Client: Here is the target, an Ndc10 domain-containing protein from Penicillium, or possibly one domain of it: MQQASSIALGTTRADLAGFAMEQYLQWNQMKRTHNFFPHGTSFIPTWLLRYNIIERMGVARPPFSALIVLLNQYQDIPLVNQFIFPELMAMKNRALDLDRHALYSYCEQLISWEEEI

The starting design is a 65-residue minibinder: MADDFVLSFFTREDFEVFRKVFRKSIRRAYRKAKNTDSEEKKELYLTFIEVEVRWYLRIRRHYNR

The two are predicted to dock like this:
């Protein structure tokens, strides 16, 4: 009983760490092209859901990093290069303070533009 | 937030995964910075590298505790 309780406790902590690592890796591996045919219906919302999970667990990359990773997969939309990248470049070092609410706002913009294709 | 709580349960192998993701991210960003003809986009990727380094150093503090 005592050994089983210690194993169960250690397993619970290992399960939590393992879950966080799995979600982190899954998020980093998401590719927009895997959702190529749906009207982009699940990619950004699913990507954001996983981002929020790993953010709550304290292992998420900062919102600015996440945004750049996302935008690198959306450079085929001309409006990204015409409006989003110039806005980010104009922020200079203020981009370091970009928060998750700004990340969500850019994601909503990308969803809107993708739906117009 | 409870972000430090989960990190306290990570093993050396878990932190090696973070290190590998970080190194790949930095290498790719440097490559993009070198290959762009836009000085502004180059600065954007260098800022990205700075953010990634800050993030990784936060993660690393928990590895050595």
């Amino acid at each position: 009983m005592q050994q089983a309780s210690s194993i169960a406790l250690g397993t619970t902590r290992a399960d939590l760490a393992g879950f966080a690592m799995e979600q982190y890796l899954q998020w980093n591996q998401m590719k927009r092209t895997h959702n190529f045919f749906p009207h982009g219906t699940s990619f950004i919302p699913t990507w954001l859901l996983r981002y929020n999970i790993i953010e709550r667990m304290g292992v998420a990359r900062p919102p600015f990093s996440a945004l750049i990773v996302l935008l690198n997969q959306y450079q085929d939309i001309p409006l990204v290069n015409q409006f989003i990248f110039p806005e980010l470049m104009a922020m200079k070092n203020r981009a370091l303070d970009l928060d998750r609410h700004a990340l969500y706002s850019y994601c909503e913009q990308l969803i809107s533009w993708e739906e117009e294709i | 937030m409870a972000d430090d709580f989960v990190l306290s349960f990570f093993t050396r192998e878990d932190f090696e995964v973070f290190r590998k993701v970080f190194r790949k991210s930095i290498r790719r960003a440097y490559r993009k910075a070198k290959n762009t003809d836009s000085e502004e986009k180059k600065e954007l990727y260098l800022t990205f590298i700075e953010v990634e380094v800050r993030w990784y150093l936060r993660i690393r503090r928990h590895y050595n505790r």

How does it sit?

Consultant: All the structures and binding outcomes here are computed predictions, with no experimental measurement behind them. Binder F5, V6, F9 and F10, in and just after helix 1, cover the area around target L16 and A17. On helix 2, binder V17, F18 and V21 lie along target M21, Y24 and L25. Helix 3 sets binder L44, F48 and V51 on a largely hydrophobic surface that includes target F64, I68, F85 and L96. Nearby, binder E52 forms a salt bridge with target R61, against which binder W55 also rests.

Client: The first step is L44D with F48M. Binder L44 touches target F64, I68, F85, L88 and M89, while binder F48 meets target S65, I68 and V69. What happens?

Consultant: Predicted binding is far weaker, so the starting design stays. No reliable pose emerges. The likely problem is burying a charged aspartate among hydrophobic side chains, though the two replacements aren't separated.

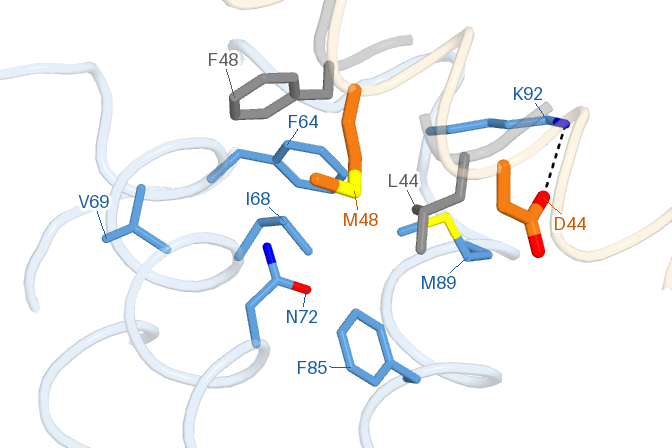
Binder L44D and F48M near target F64, I68 and F85, with old side chains gray, new ones orange and target residues blue. In every panel, a dashed line is a polar contact in that particular model; a bond that most other predictions lack is treated as absent in the text.

Client: What about V6Y with V51Y? Binder V6 touches target L16 and M57, and binder V51 touches target P62, F64 and L96.

Consultant: That ranks worse and is dropped. Both tyrosines keep those contacts, binder Y6 adds target A20, and binder Y51 hydrogen-bonds to the backbone of target L96. Elsewhere some contacts form and others break, so the larger rings may disturb the fit.

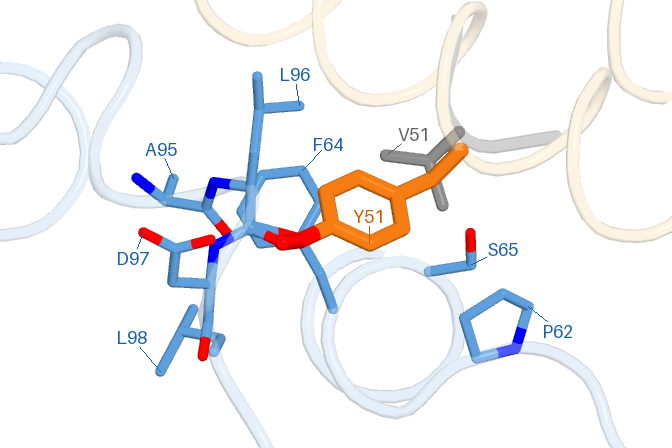
Binder V51Y beside target P62, F64 and L96.

Client: And V51K at that same site, with V17M? Binder V17 rests on target M21 and L25.

Consultant: Computed binding goes down sharply. Both residues keep their neighbors and binder K51 bonds to the backbone of target L96, but binder S25 loses its hydrogen bond to target R61. A positive charge probably suits this nonpolar spot poorly.

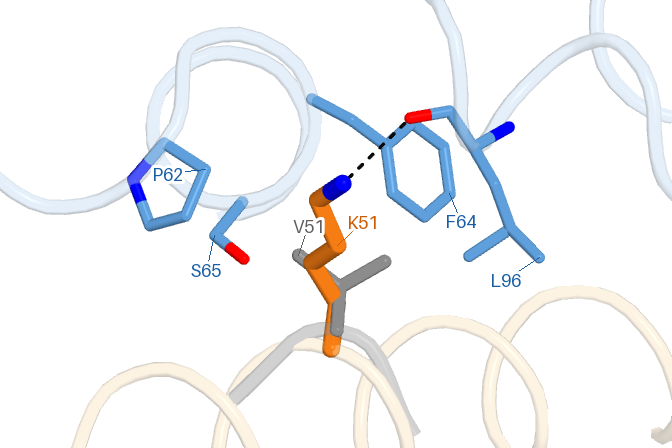
Binder V51K with target P62, F64, S65 and L96.

Client: Next come D14N and F48W. Binder D14 touches target M21, and binder F48 lies over target S65, I68 and V69.

Consultant: The ranking is about the same, so neither is kept. Binder N14 only grazes the target, while binder W48 holds target S65 and I68 without V69. Position 48 seems to have room for a larger ring, with no evident benefit.

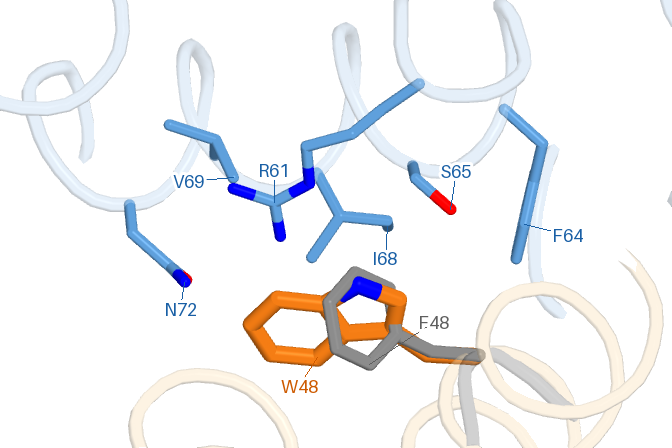
Binder F48W near target S65, I68 and V69.

Client: How about S38K with E52Q? Binder S38 has no lasting contact, while binder E52 pairs with target R61 and hydrogen-bonds to target S65.

Consultant: This is expected to reduce affinity greatly. Binder K38 still has no steady partner. Binder Q52 keeps the bond to target S65, but a neutral amide cannot form the salt bridge, which is the likeliest cause.

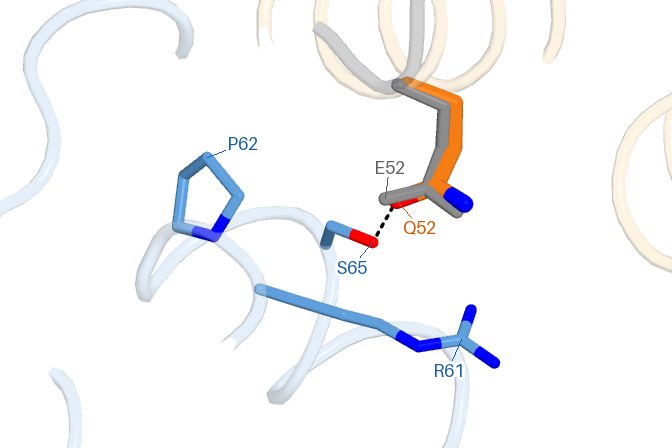
Binder E52Q beside target R61, P62 and S65.

Client: Suppose that partner of target R61 gets the replacement E52K, along with E43Q. Binder E43 only brushes target K92.

Consultant: The design ranks far worse and has no dependable pose. Lysine would put a positive charge next to target R61, plausibly turning attraction into repulsion.

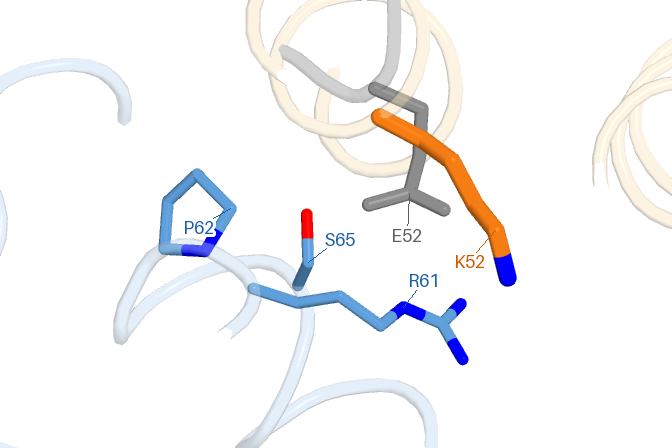
Binder E52K laid onto the earlier design's pose, near target R61 and S65.

Client: What do E40A and L44V do? Binder E40 touches target M89, and binder L44 sits among target F64, I68, F85, L88 and M89.

Consultant: Computed binding goes up, and this becomes the best design so far. Binder A40 touches target F85, P86 and M89, while binder V44 keeps the leucine's contacts except target F64. Binder K41 also gains hydrogen bonds to target Q75 and N81. Removing a charge and some bulk may let this end of helix 3 settle onto the hydrophobic patch, but neither replacement can be credited alone.

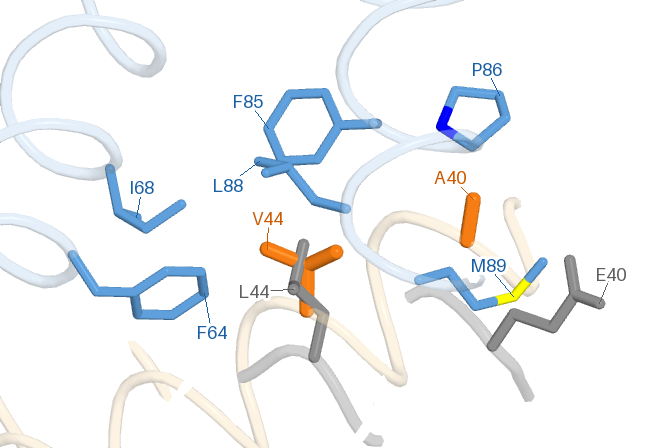
Binder E40A and L44V with target I68, F85, P86, L88 and M89.

Client: From there, take K41I with E52A. Binder K41 has those new bonds and leans on target F85, and binder E52 still holds target R61 and S65.

Consultant: Predicted binding is much weaker, and the binder cannot be placed with confidence. Neither new side chain can make the old polar bonds, so losing both sets probably explains it.

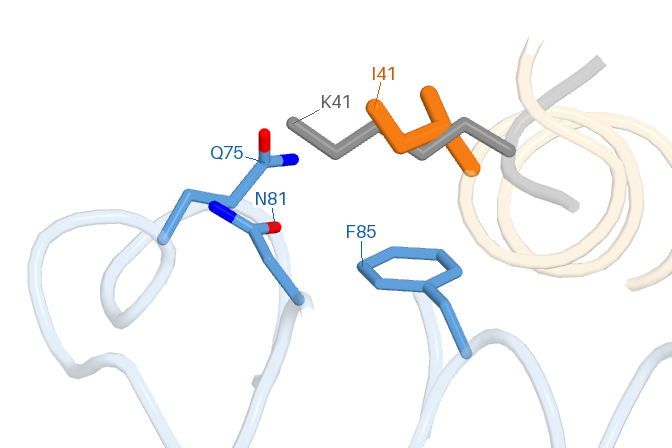
Binder K41I laid onto the earlier design's pose, near target Q75, N81 and F85.

Client: And K41R with V17L? Binder K41 engages target Q75, N81 and F85, and binder V17 spans target M21 and L25.

Consultant: It ranks worse. Binder R41 keeps target N81 and F85 but loses Q75, binder L17 loses target L25, and binder A40 slips off target F85. Arginine preserves the charge, but its broader tip may fit less well.

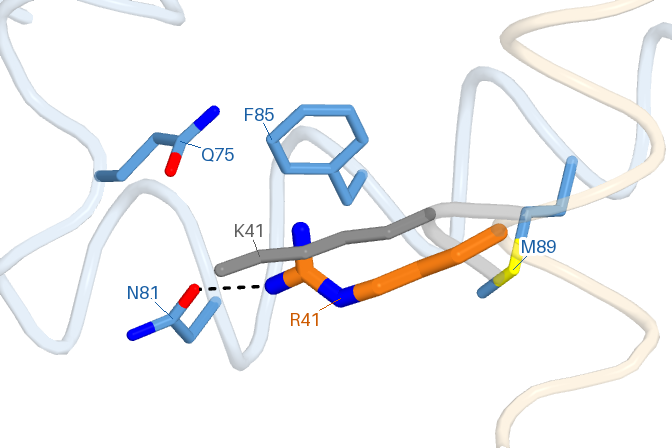
Binder K41R beside target Q75, N81 and F85.

Client: The next step combines V6F and V17T. The first valine touches target L16 and M57, the second target M21 and L25.

Consultant: Computed binding hardly moves, and both valines stay. Binder F6 adds target A20, and binder T17 keeps both neighbors. This tolerance of a ring at position 6 suggests that V51Y was the costlier half of the earlier tyrosine pair.

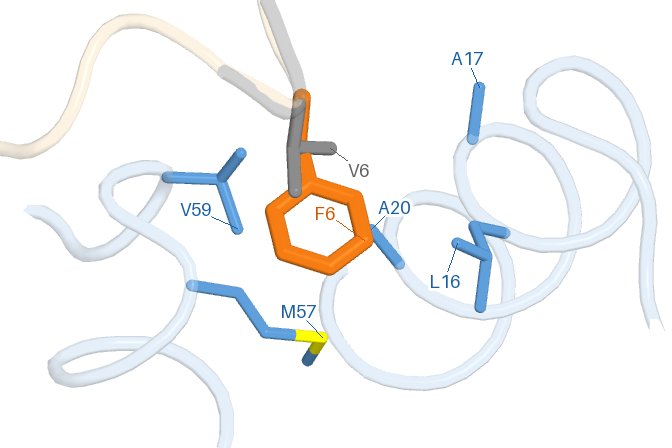
Binder V6F near target L16, A20 and M57.

Client: What of F5L and F48L? Binder F5 touches target L16, and binder F48 now touches target S65 and I68.

Consultant: Expected affinity is essentially unchanged, so neither carries forward. Binder L5 makes no regular contact, while binder L48 keeps both partners and adds target F64. Apparently neither position needs an aromatic ring.

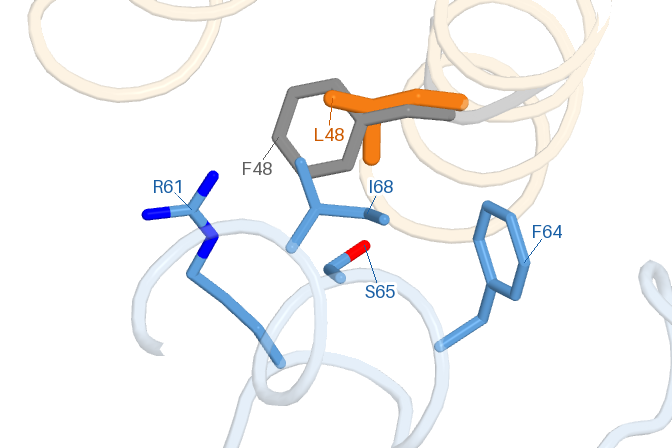
Binder F48L with target F64, S65 and I68.

Client: Then F10G with Y45V? Binder F10 sits among target A17, A20, M21 and V59. Binder Y45 touches target I68 and F85 and hydrogen-bonds to target N72 and Q75.

Consultant: Computed binding falls steeply, leaving no trustworthy pose. Glycine removes a large hydrophobic side chain and loosens the loop, and valine lacks tyrosine's reach and hydroxyl. Either loss could be responsible.

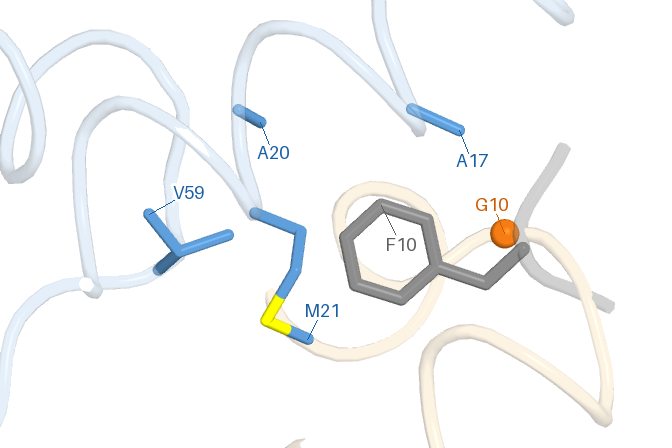
Binder F10G near target A17, A20, M21 and V59.

Client: How do D3A and A40W fare? Binder D3 just grazes target G58, and binder A40 meets target F85, P86 and M89.

Consultant: They rank far worse. Binder A3 remains peripheral, and binder W40 adds target N81. However, binder K41, V44 and T47 lose their packing against target F85, L88 and L96, respectively. The bulky tryptophan may be wedging helix 3 away.

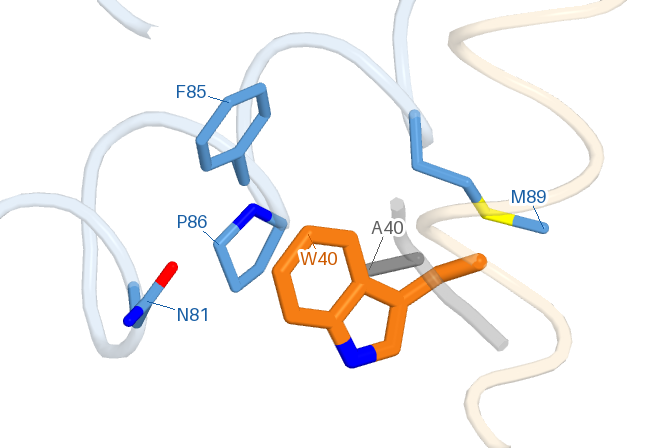
Binder A40W beside target N81, F85, P86 and M89.

Client: And A40I on that same patch, together with L7A? Binder L7 touches target V59.

Consultant: Predicted binding is stronger, making this the best design so far. Binder A7 has no steady contact, binder I40 covers target F85, P86 and M89, and binder E43 gains a salt bridge to target K92. A few other contacts shift. Isoleucine plausibly fills the patch better than alanine without tryptophan's bulk, although L7A may contribute.

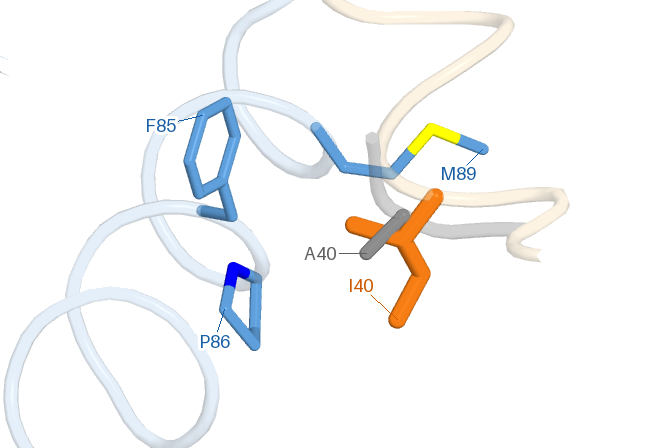
Binder A40I with target F85, P86 and M89.

Client: On that design, consider D3M and W55Y. Binder D3 skims target M57, G58 and V59. Binder W55 touches target Y24, A60, R61 and P62, and bonds to the backbone of A60.

Consultant: The ranking stays about level, and neither is adopted. Binder M3 rests on target M57. Binder Y55 loses target Y24 and moves its backbone bond to target V59, so another aromatic hydrogen-bond donor seems able to serve here.

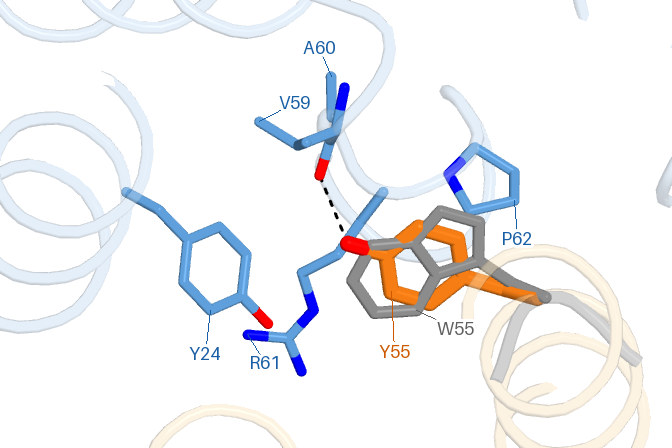
Binder W55Y near target Y24, V59, A60, R61 and P62.

Client: What about V17L with F18Y? Binder V17 touches target M21 and L25, and binder F18 touches target M21 and Y24.

Consultant: Predicted binding is much the same. Binder Y18 keeps both contacts, while binder L17 makes only glancing ones. That points to K41R as the likelier cost in the earlier step containing V17L.

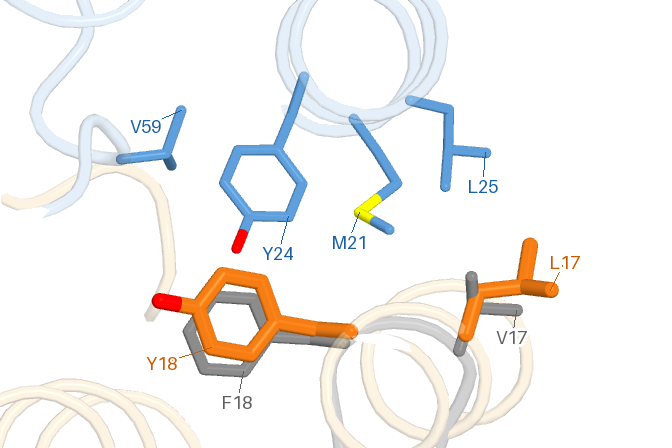
Binder V17L and F18Y beside target M21, Y24 and L25.

Client: And D3M with V17Q? Again, binder D3 skims target M57 through V59, and binder V17 lies on target M21 and L25.

Consultant: There is no clear change in computed binding. Binder M3 reaches target M57, and binder Q17 largely lets go of its neighbors. Neither position appears to contribute much.

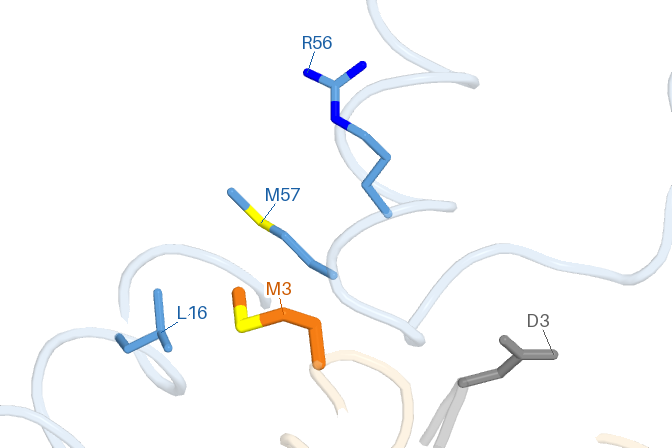
Binder D3M near target L16, R56 and M57, with the old binder laid onto the new pose.

Client: Now E43Q with W55Y. Binder E43 touches target M89 and pairs with target K92, while binder W55 lies against target Y24 and A60 through P62.

Consultant: It ranks about even, so the best design so far stands. Binder Y55 again bonds to the backbone of target V59. Binder Q43 keeps target M89 but loses the salt bridge, which suggests that this charge pair is dispensable.

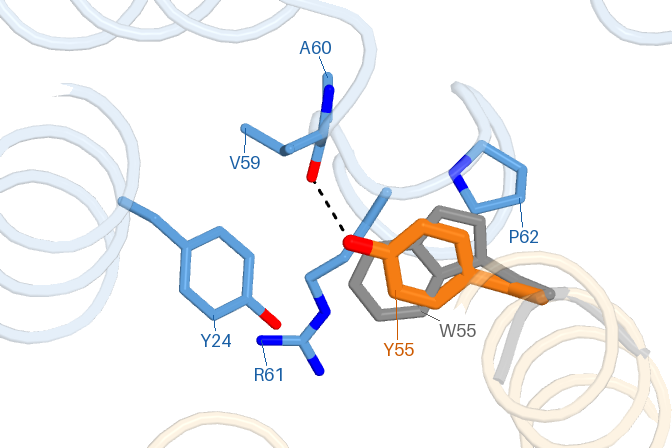
Binder W55Y with target Y24 and V59 through P62.

Client: What follows from I40F and Y45A? Binder I40 covers target F85, P86 and M89. Binder Y45 touches target I68 and bonds to target N72 and Q75.

Consultant: The pair is expected to reduce affinity substantially. Binder F40 keeps the same neighbors, but binder A45 has no lasting contact, and binder K41 loses its bonds to target Q75 and N81. Losing these polar links is a likely cause, though the ring at position 40 may also crowd the patch.

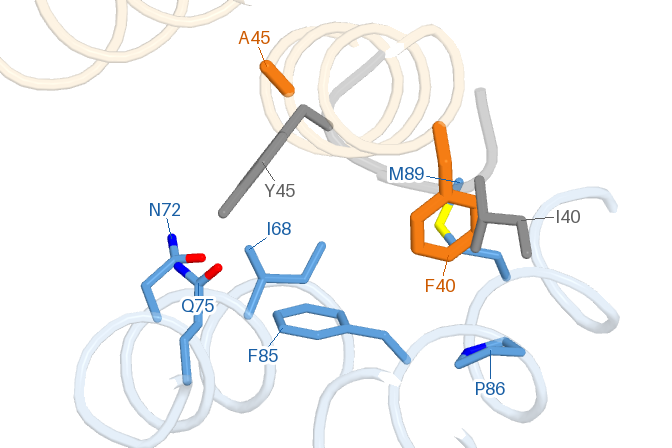
Binder I40F and Y45A near target I68, N72, Q75, F85, P86 and M89.

Client: Which design comes out best overall?

Consultant: The one carrying L7A, E40I and L44V relative to the start. It ranks better than the starting design, and its interface is predicted with confidence: MADDFVASFFTREDFEVFRKVFRKSIRRAYRKAKNTDSEIKKEVYLTFIEVEVRWYLRIRRHYNR

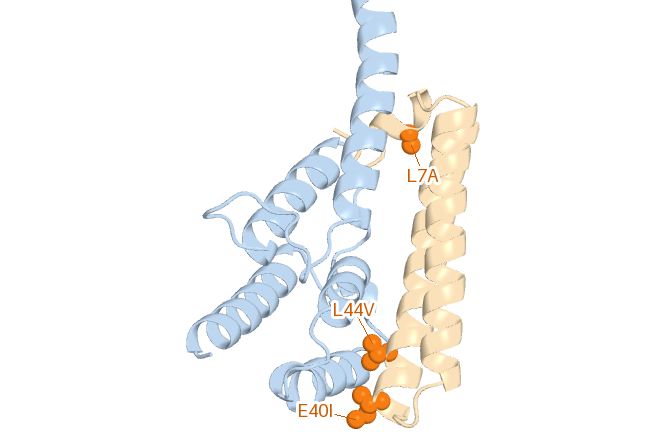
The whole final complex, with the target pale blue, the binder pale orange and side chains that differ from the start as orange spheres.

Client: So what does this target want from a binder?

Consultant: The predictions favor a well-seated helix 3 with moderately sized hydrophobic side chains, binder I40 and V44, on the patch around target F85 and M89, and a compact V51 by target P62 and L96. They also favor specific polar partners: binder E52 for target R61 and S65, binder Y45 for target N72 and Q75, and binder K41 for target Q75 and N81. Binder F10 is probably worth keeping too. Because the replacements come in pairs, these individual roles are inferences.

There is more freedom at binder positions 3, 5, 6, 17 and 43. Binder position 48 accepts leucine or tryptophan, and 18 and 55 accept tyrosine. On the binder, the predictions argue against charge at 44 or 51, large rings at 40 or 51, shortening Y45 and, most consistently, removing the negative charge at 52.